The target was a helix-turn-helix domain-containing protein from Bacillota, possibly a single domain of it. The site spanned helical and loop residues and combined a hydrophobic patch with several charged side chains.

Target sequence: MINMDIEKEVENVNDVRTCNYNSLAMLSREEVAKLCLCHKDMVSMWIGLGMLQATKTSRGYAISQKELERFQEAYKGQDISNPVHAKEAFINMNKR

Starting nanobody: QVQLVESGGGLAQAGGSLRLSCAASGRTFSIDLSAWFRQPPGKEREFVAAGSWDGGSTYYADSVKGRFTISRDNAKNTVYLQMNSLKPEDTAVYYCAAGGSDYDNPGSPFQYWGQGTQVTVSS

Computed backbone of the complex, before any changes:
């Protein structure tokens, strides 16, 4: 469900509004926070703890849509709302 | 209802050390988490370290593991960040943050923030 701020790249002549163009867009921490219904400081925590992979750029972190999808599926149904619960969830995922 | 005041920032040389303090006052018995975030010049705030208020659990961003240590003095209601082997990349405003178990906000565990203290690391 990641599409709000990347529509500029879907204006190609033959493929109007293709999902391929949207799926290539990188997300900022703010965009991830909006999609996950949380504050961007929580996203920064997930990145810092190694739970969510991001590329560091001159503008901050960039998160691929594929990585966000993996992240959401990996932690589906788990409480990752604070560093204690988040770290426990991360450890449990890595024991499988 | 909780106030956090950071201190201990300043100028350091690469390879040096600083210890930041975060003094908590007010209804501190309702706090069960503390954390440090930092905001480098021109960049968004990023996670540095966190610890449970009882001191039993600590967590670090990969960029500071092995160099920074979060700790606490319960008698003083103070959280510390010991920063060793400082690098110019550690230059930032450092913020103390805290949250409690009765803070029902699914968007963030940290409801209290300090004013920030500047750390500058020169080569």
């Amino acid at each position: 469900m990641i599409n709000m701020d990347i529509e500029k790249e879907v204006e190609n002549v033959n493929d109007v509004r293709t999902c391929n163009y949207n799926s290539l867009a990188m997300l900022s921490r703010e965009e991830v926070a909006k999609l996950c219904l949380c504050h961007k400081d929580m996203v920064s925590m997930w990145i810092g703890l190694g739970m969510l992979q991001a590329t560091k750029t001159s503008r901050g972190y960039a998160i691929s849509q594929k990585e966000l999808e993996r992240f959401q599926e990996a932690y589906k149904g788990q409480d990752i709302s604070n560093p204690v619960h988040a770290k426990e969830a991360f450890i449990n995922m890595n024991k499988r | 209802q909780v106030q956090l005041v950071e201190s201990g920032g300043g100028l350091a040389q690469a390879g040096g050390s600083l210890r930041l303090s975060c003094a908590a006052s007010g209804r501190t018995f309702s706090i069960d988490l503390s954390a440090w975030f930092r905001q480098p010049p021109g960049k968004e705030r990023e996670f540095v370290a966190a610890g449970s208020w009882d001191g039993g659990s600590t967590y670090y961003a990969d960029s500071v593991k092995g160099r920074f240590t979060i700790s606490r003095d319960n008698a003083k209601n103070t959280v510390y960040l010991q920063m060793n082997s400082l690098k110019p990349e550690d230059t930032a405003v450092y913020y103390c943050a805290a949250g409690g178990s009765d803070y029902d906000n699914p968007g963030s565990p940290f409801q209290y923030w300090g004013q920030g203290t500047q750390v500058t690391v020169s080569s």

Numbering is sequential along each chain, not an antibody scheme. All structures and binding changes were predicted computationally, and none was measured.

Initially, the binder's framework residues E44 and R45 formed salt bridges with target R29 and D41, respectively, while its F47 covered target M45 and L49. Binder L33, A50, Y59 and F110 gathered around target P83.

## Mutant 1

Three swaps, S to F at position 52, G to Y at 107 and S to R at 108, ranked far worse than the starting design, which remained the current lead. Binder G107 had made a backbone hydrogen bond with target H39. The mutant could not be placed reliably, leaving the cause unresolved.

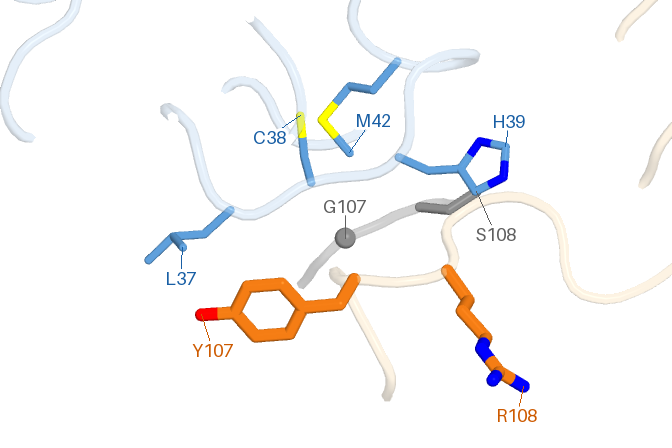
The swaps at 107 and 108 near target L37, C38, H39 and M42, with old side chains gray, new ones orange and target residues blue. Here and below, any dashes link polar atoms that lie close in one sampled model; only those that persist from model to model count as bonds in the text.

## Mutant 2

Combining S to F at position 52, G to E at 55 and Y to S at 103 was computed to be favorable, and this mutant became the current lead. None of the original residues had touched the target steadily. In a shifted pose, the CDR2 ring of F52 nestled against target M45, L49, P83, V84 and K87, while binder E55 formed a salt bridge with that lysine. Binder S103 made no lasting contact. Hydrophobic burial and charge pairing plausibly helped, though neither was isolated.

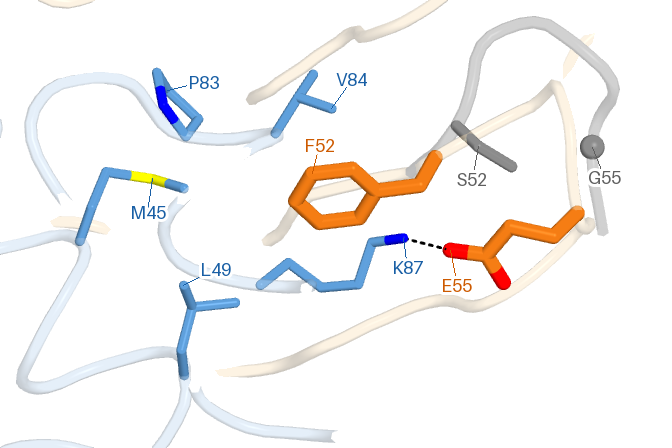
The swaps at 52 and 55 with target M45, L49, P83, V84 and K87.

## Mutant 3

With A to Y at position 50, the binder came out far behind the current lead in the prediction. The CDR2 alanine had just grazed target M45, and the tyrosine gave no dependable complex, perhaps for lack of room.

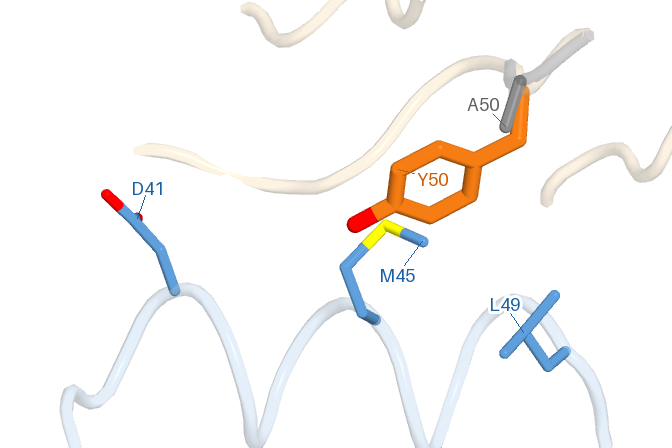
The swap at 50 near target D41, M45 and L49.

## Mutant 4

The modelled interaction got much weaker with S to E at position 103. The pose moved, but neither CDR3 side chain engaged the target steadily, so contacts did not explain the loss.

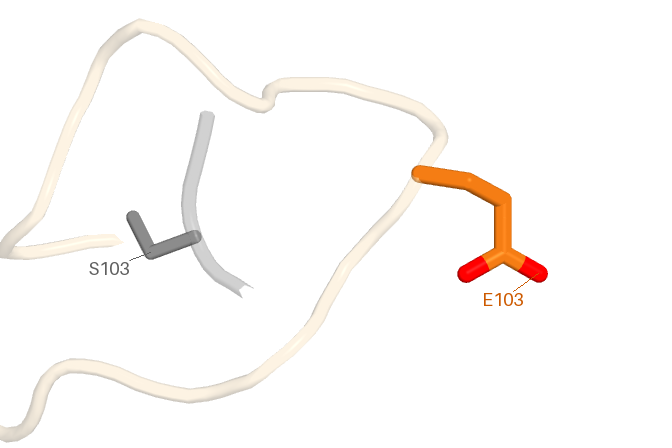
The swap of S to E at binder position 103.

## Mutant 5

Swapping F to L at position 52, E to N at 55 and S to E at 57 made binding far less likely, by the model. No trustworthy arrangement emerged. Losing both the aromatic ring and the charge that paired with target K87 may have undermined CDR2.

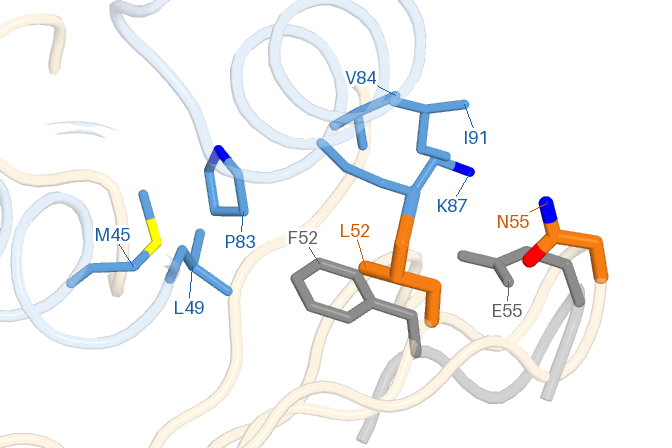
The swaps at 52 and 55 with target M45, L49, P83, V84, K87 and I91.

## Mutant 6

The mutant carrying L to T at position 33, E to V at 55 and G to R at 107 ranked far worse. It docked differently: binder residue 33 in CDR1 left target P83, and the new valine rested on target L49, with the salt bridge to K87 gone. Binder R107 only brushed target E88 and N92.

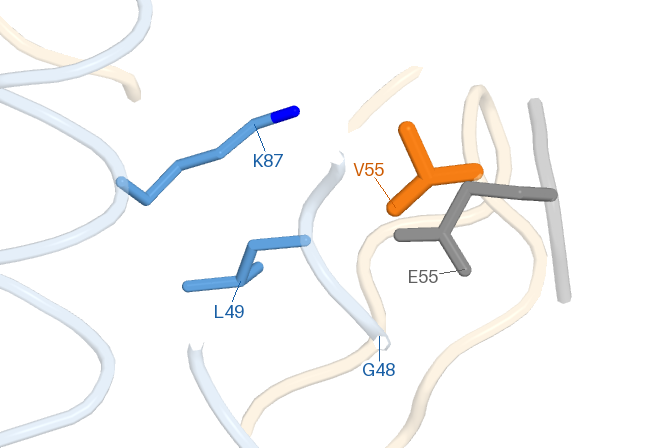
The swap at 55 with target G48, L49 and K87.

## Mutant 7

Three CDR3 swaps, G to S at position 107, S to N at 108 and P to L at 109, were computed to be highly unfavorable. The proline had lain against target H39, D41, M42 and P83, and its rigid ring may have shaped the loop. The new binding mode was too uncertain to interpret.

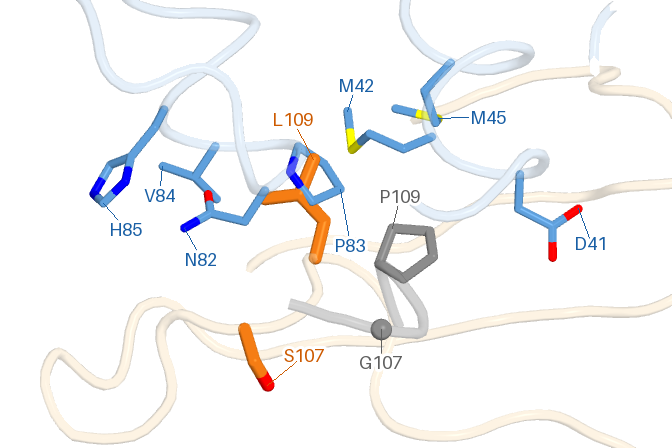
The swaps at 107 and 109 near target D41, M42, M45, N82, P83, V84 and H85.

## Mutant 8

Together, E to Q at position 55, N to L at 105 and S to H at 108 left the modelled interaction much weaker. Glutamine, similar to glutamate in size but neutral, merely skimmed target K87 and I91. Binder L105 and H108 added little contact, making the lost salt bridge a plausible cause.

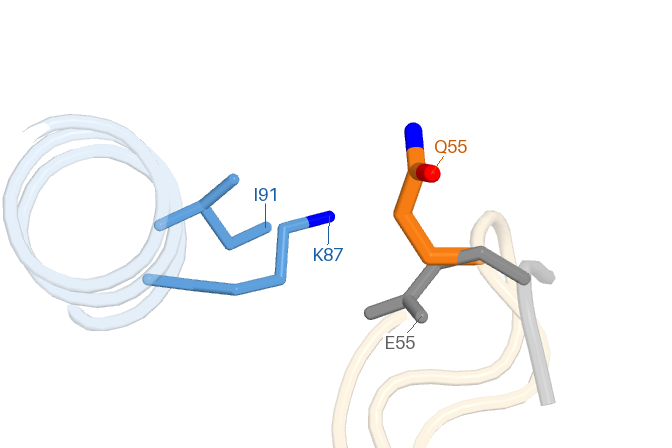
The swap at 55 with target K87 and I91.

## Mutant 9

A single swap, S to R at position 101, ranked better and was carried forward. Where the CDR3 serine had made no persistent contact, the arginine formed a backbone hydrogen bond with target N82. Binder R45 also regained a hydrogen bond to target S44, so better overall seating may have contributed.

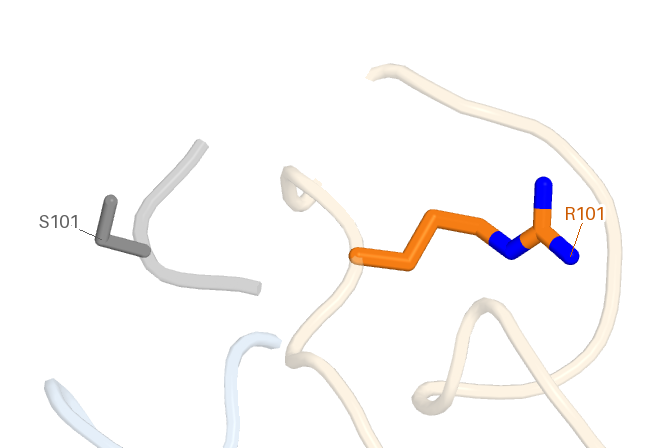
The swap of S to R at binder position 101.

## Mutant 10

In the prediction, F to S at position 29 came out behind the current lead. Neither CDR1 residue held a contact with the target. Binder R101 gained a salt bridge with target E88, while binder R45 lost its bond to target S44, suggesting an indirect effect.

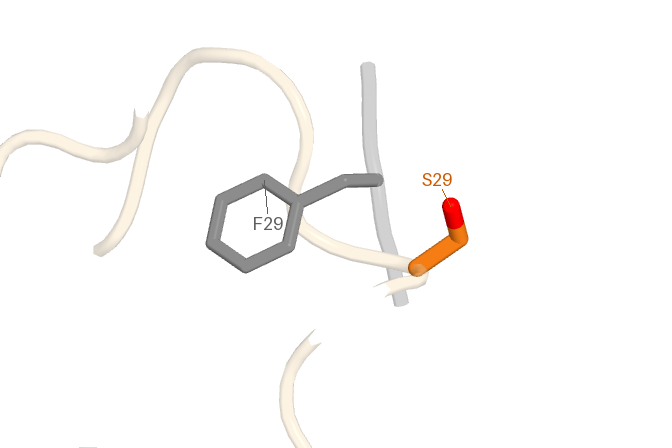
The swap of F to S at binder position 29.

## Mutant 11

By the model, a binder with D to L at position 102, S to A at 108 and P to F at 109 was far less likely to bind. Its placement was unreliable. As in mutant 7, the proline against target M42 and P83 had been replaced, though again alongside other swaps.

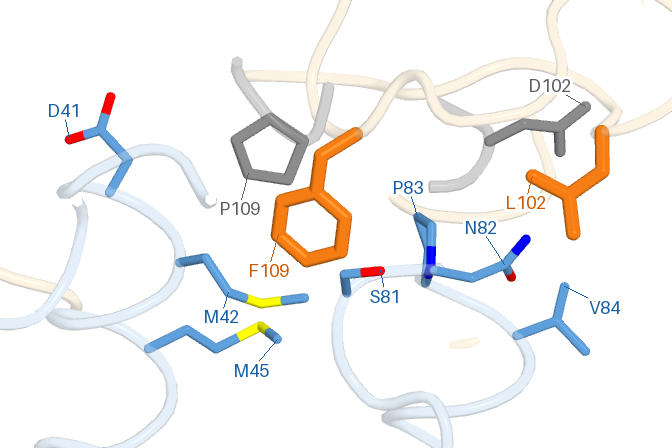
The swaps at 102 and 109 with target D41, M42, M45, S81, N82, P83 and V84.

## Mutant 12

The modelled interaction got stronger with F to S at position 29, G to Y at 107 and S to R at 108, making this the current lead. Whereas the glycine had hardly reached target H39, the tyrosine lay against target L37 and C38, a suitable surface for its ring. Binder residue 108 lost contact with target H39, and S29 stayed clear of the target. Binder G100 and R101 gained backbone hydrogen bonds to target N82 and H85, respectively.

Because the swap at 29 was unfavorable alone, the CDR3 pair was the likelier source of the gain. That pair had also appeared in mutant 1, so its value apparently depended on the surrounding sequence.

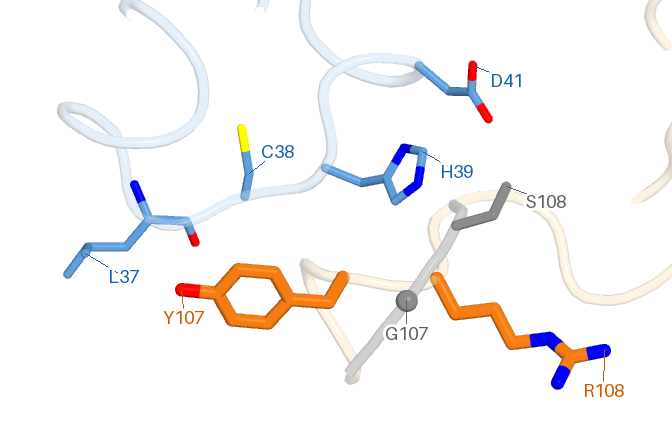
The swaps at 107 and 108 with target L37, C38, H39 and D41.

## Mutant 13

Introducing F to S at position 52, E to G at 55 and G to T at 100 was computed to be very unfavorable. Threonine kept the backbone bond to target N82, but the serine only grazed target K87 and the salt bridge vanished. The restored starting CDR2 residues probably left the hydrophobic patch poorly covered.

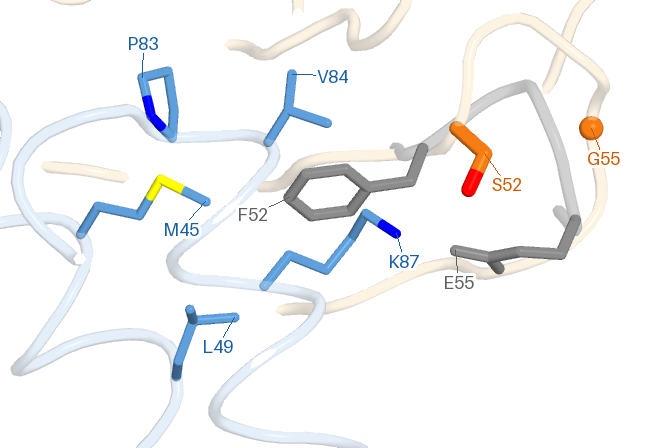
The swaps at 52 and 55 with target M45, L49, P83, V84 and K87.

## Mutant 14

The combination of L to M at position 33, F to D at 52 and P to F at 106 ranked far worse. The pose shifted, although methionine still reached target P83. Aspartate, poorly suited to a nonpolar surface, retained only target V84. Binder residue 106 lost its contact with target C38 and its backbone bond with H39.

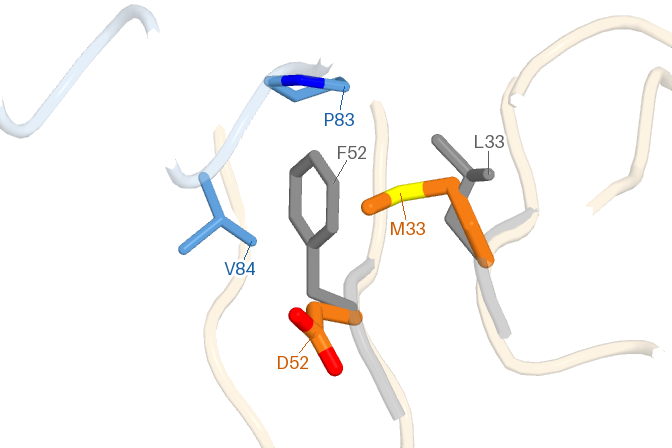
The swaps at 33 and 52 with target P83 and V84.

## Mutant 15

Swaps of D to T at position 54, E to S at 55 and R to F at 101 put the binder far behind in the prediction. No credible complex was found. Removing the charge of binder D54 from beside target E88 should have eased repulsion, but the salt-bridge partners of target K87 and E88 were removed too.

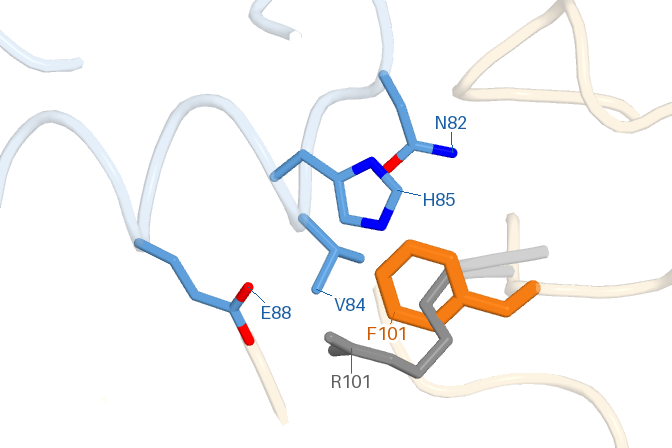
The swap at 101 near target N82, V84, H85 and E88.

## Mutant 16

With D to E at position 102, the mutant ranked about level with the current lead and was not retained. Both acidic side chains made only glancing contact with target N82.

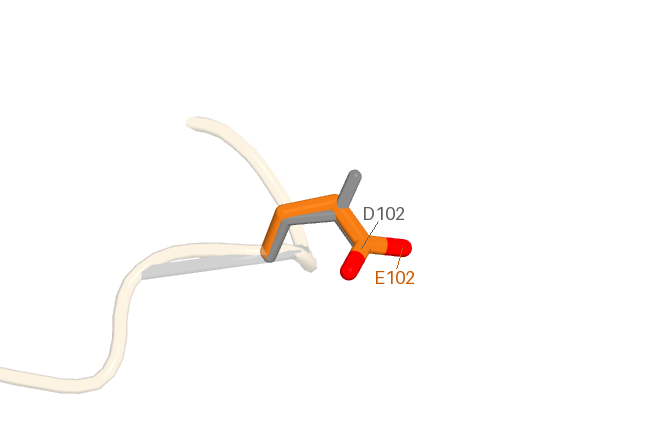
The swap of D to E at binder position 102.

## Mutant 17

The modelled interaction was essentially unchanged by D to Y at position 102, and the current lead stood. Tyrosine also just skirted target N82, suggesting a tolerant, peripheral position.

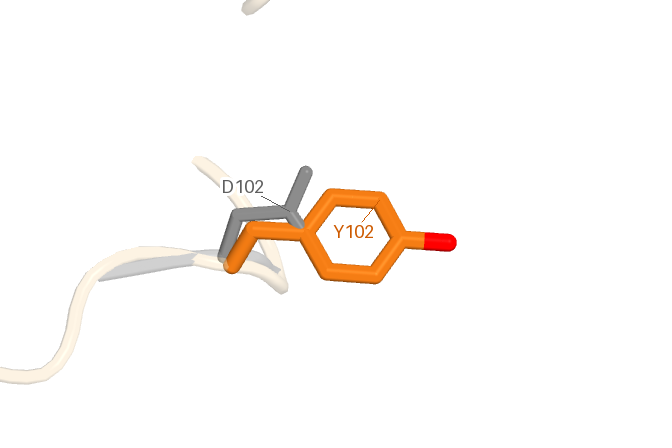
The swap of D to Y at binder position 102.

## Overall result

Mutant 12 was the best design, ranking far better than the start with a confidently predicted interface. It carried the swaps from mutants 2, 9 and 12.

Final sequence: QVQLVESGGGLAQAGGSLRLSCAASGRTSSIDLSAWFRQPPGKEREFVAAGFWDEGSTYYADSVKGRFTISRDNAKNTVYLQMNSLKPEDTAVYYCAAGGRDSDNPYRPFQYWGQGTQVTVSS

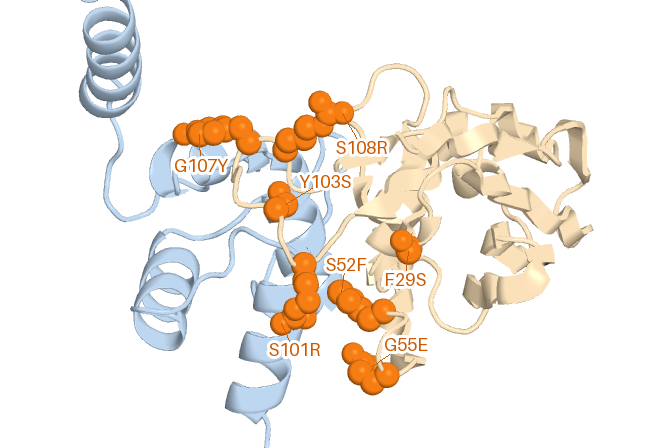
The final complex, with the target pale blue, the binder pale orange and side chains that differ from the start as orange spheres.

The predictions favored an aromatic residue at binder position 52, covering target M45, L49, P83 and V84, together with an acidic residue at 55 facing target K87. In CDR3, they favored arginine at 101 near target N82, H85 and E88, prolines at 106 and 109 around target H39, and, in the right sequence context, tyrosine at 107 against target L37 and C38. Binder E44 and R45 kept their salt bridges to target R29 and D41, although these framework positions were never varied.

The clearest swaps to avoid were a bulky tyrosine at binder position 50 and glutamate at 103. Replacing binder F52, E55 or either proline was also disfavored, but only ever in combination with other swaps. Position 102 tolerated both an acidic and an aromatic replacement.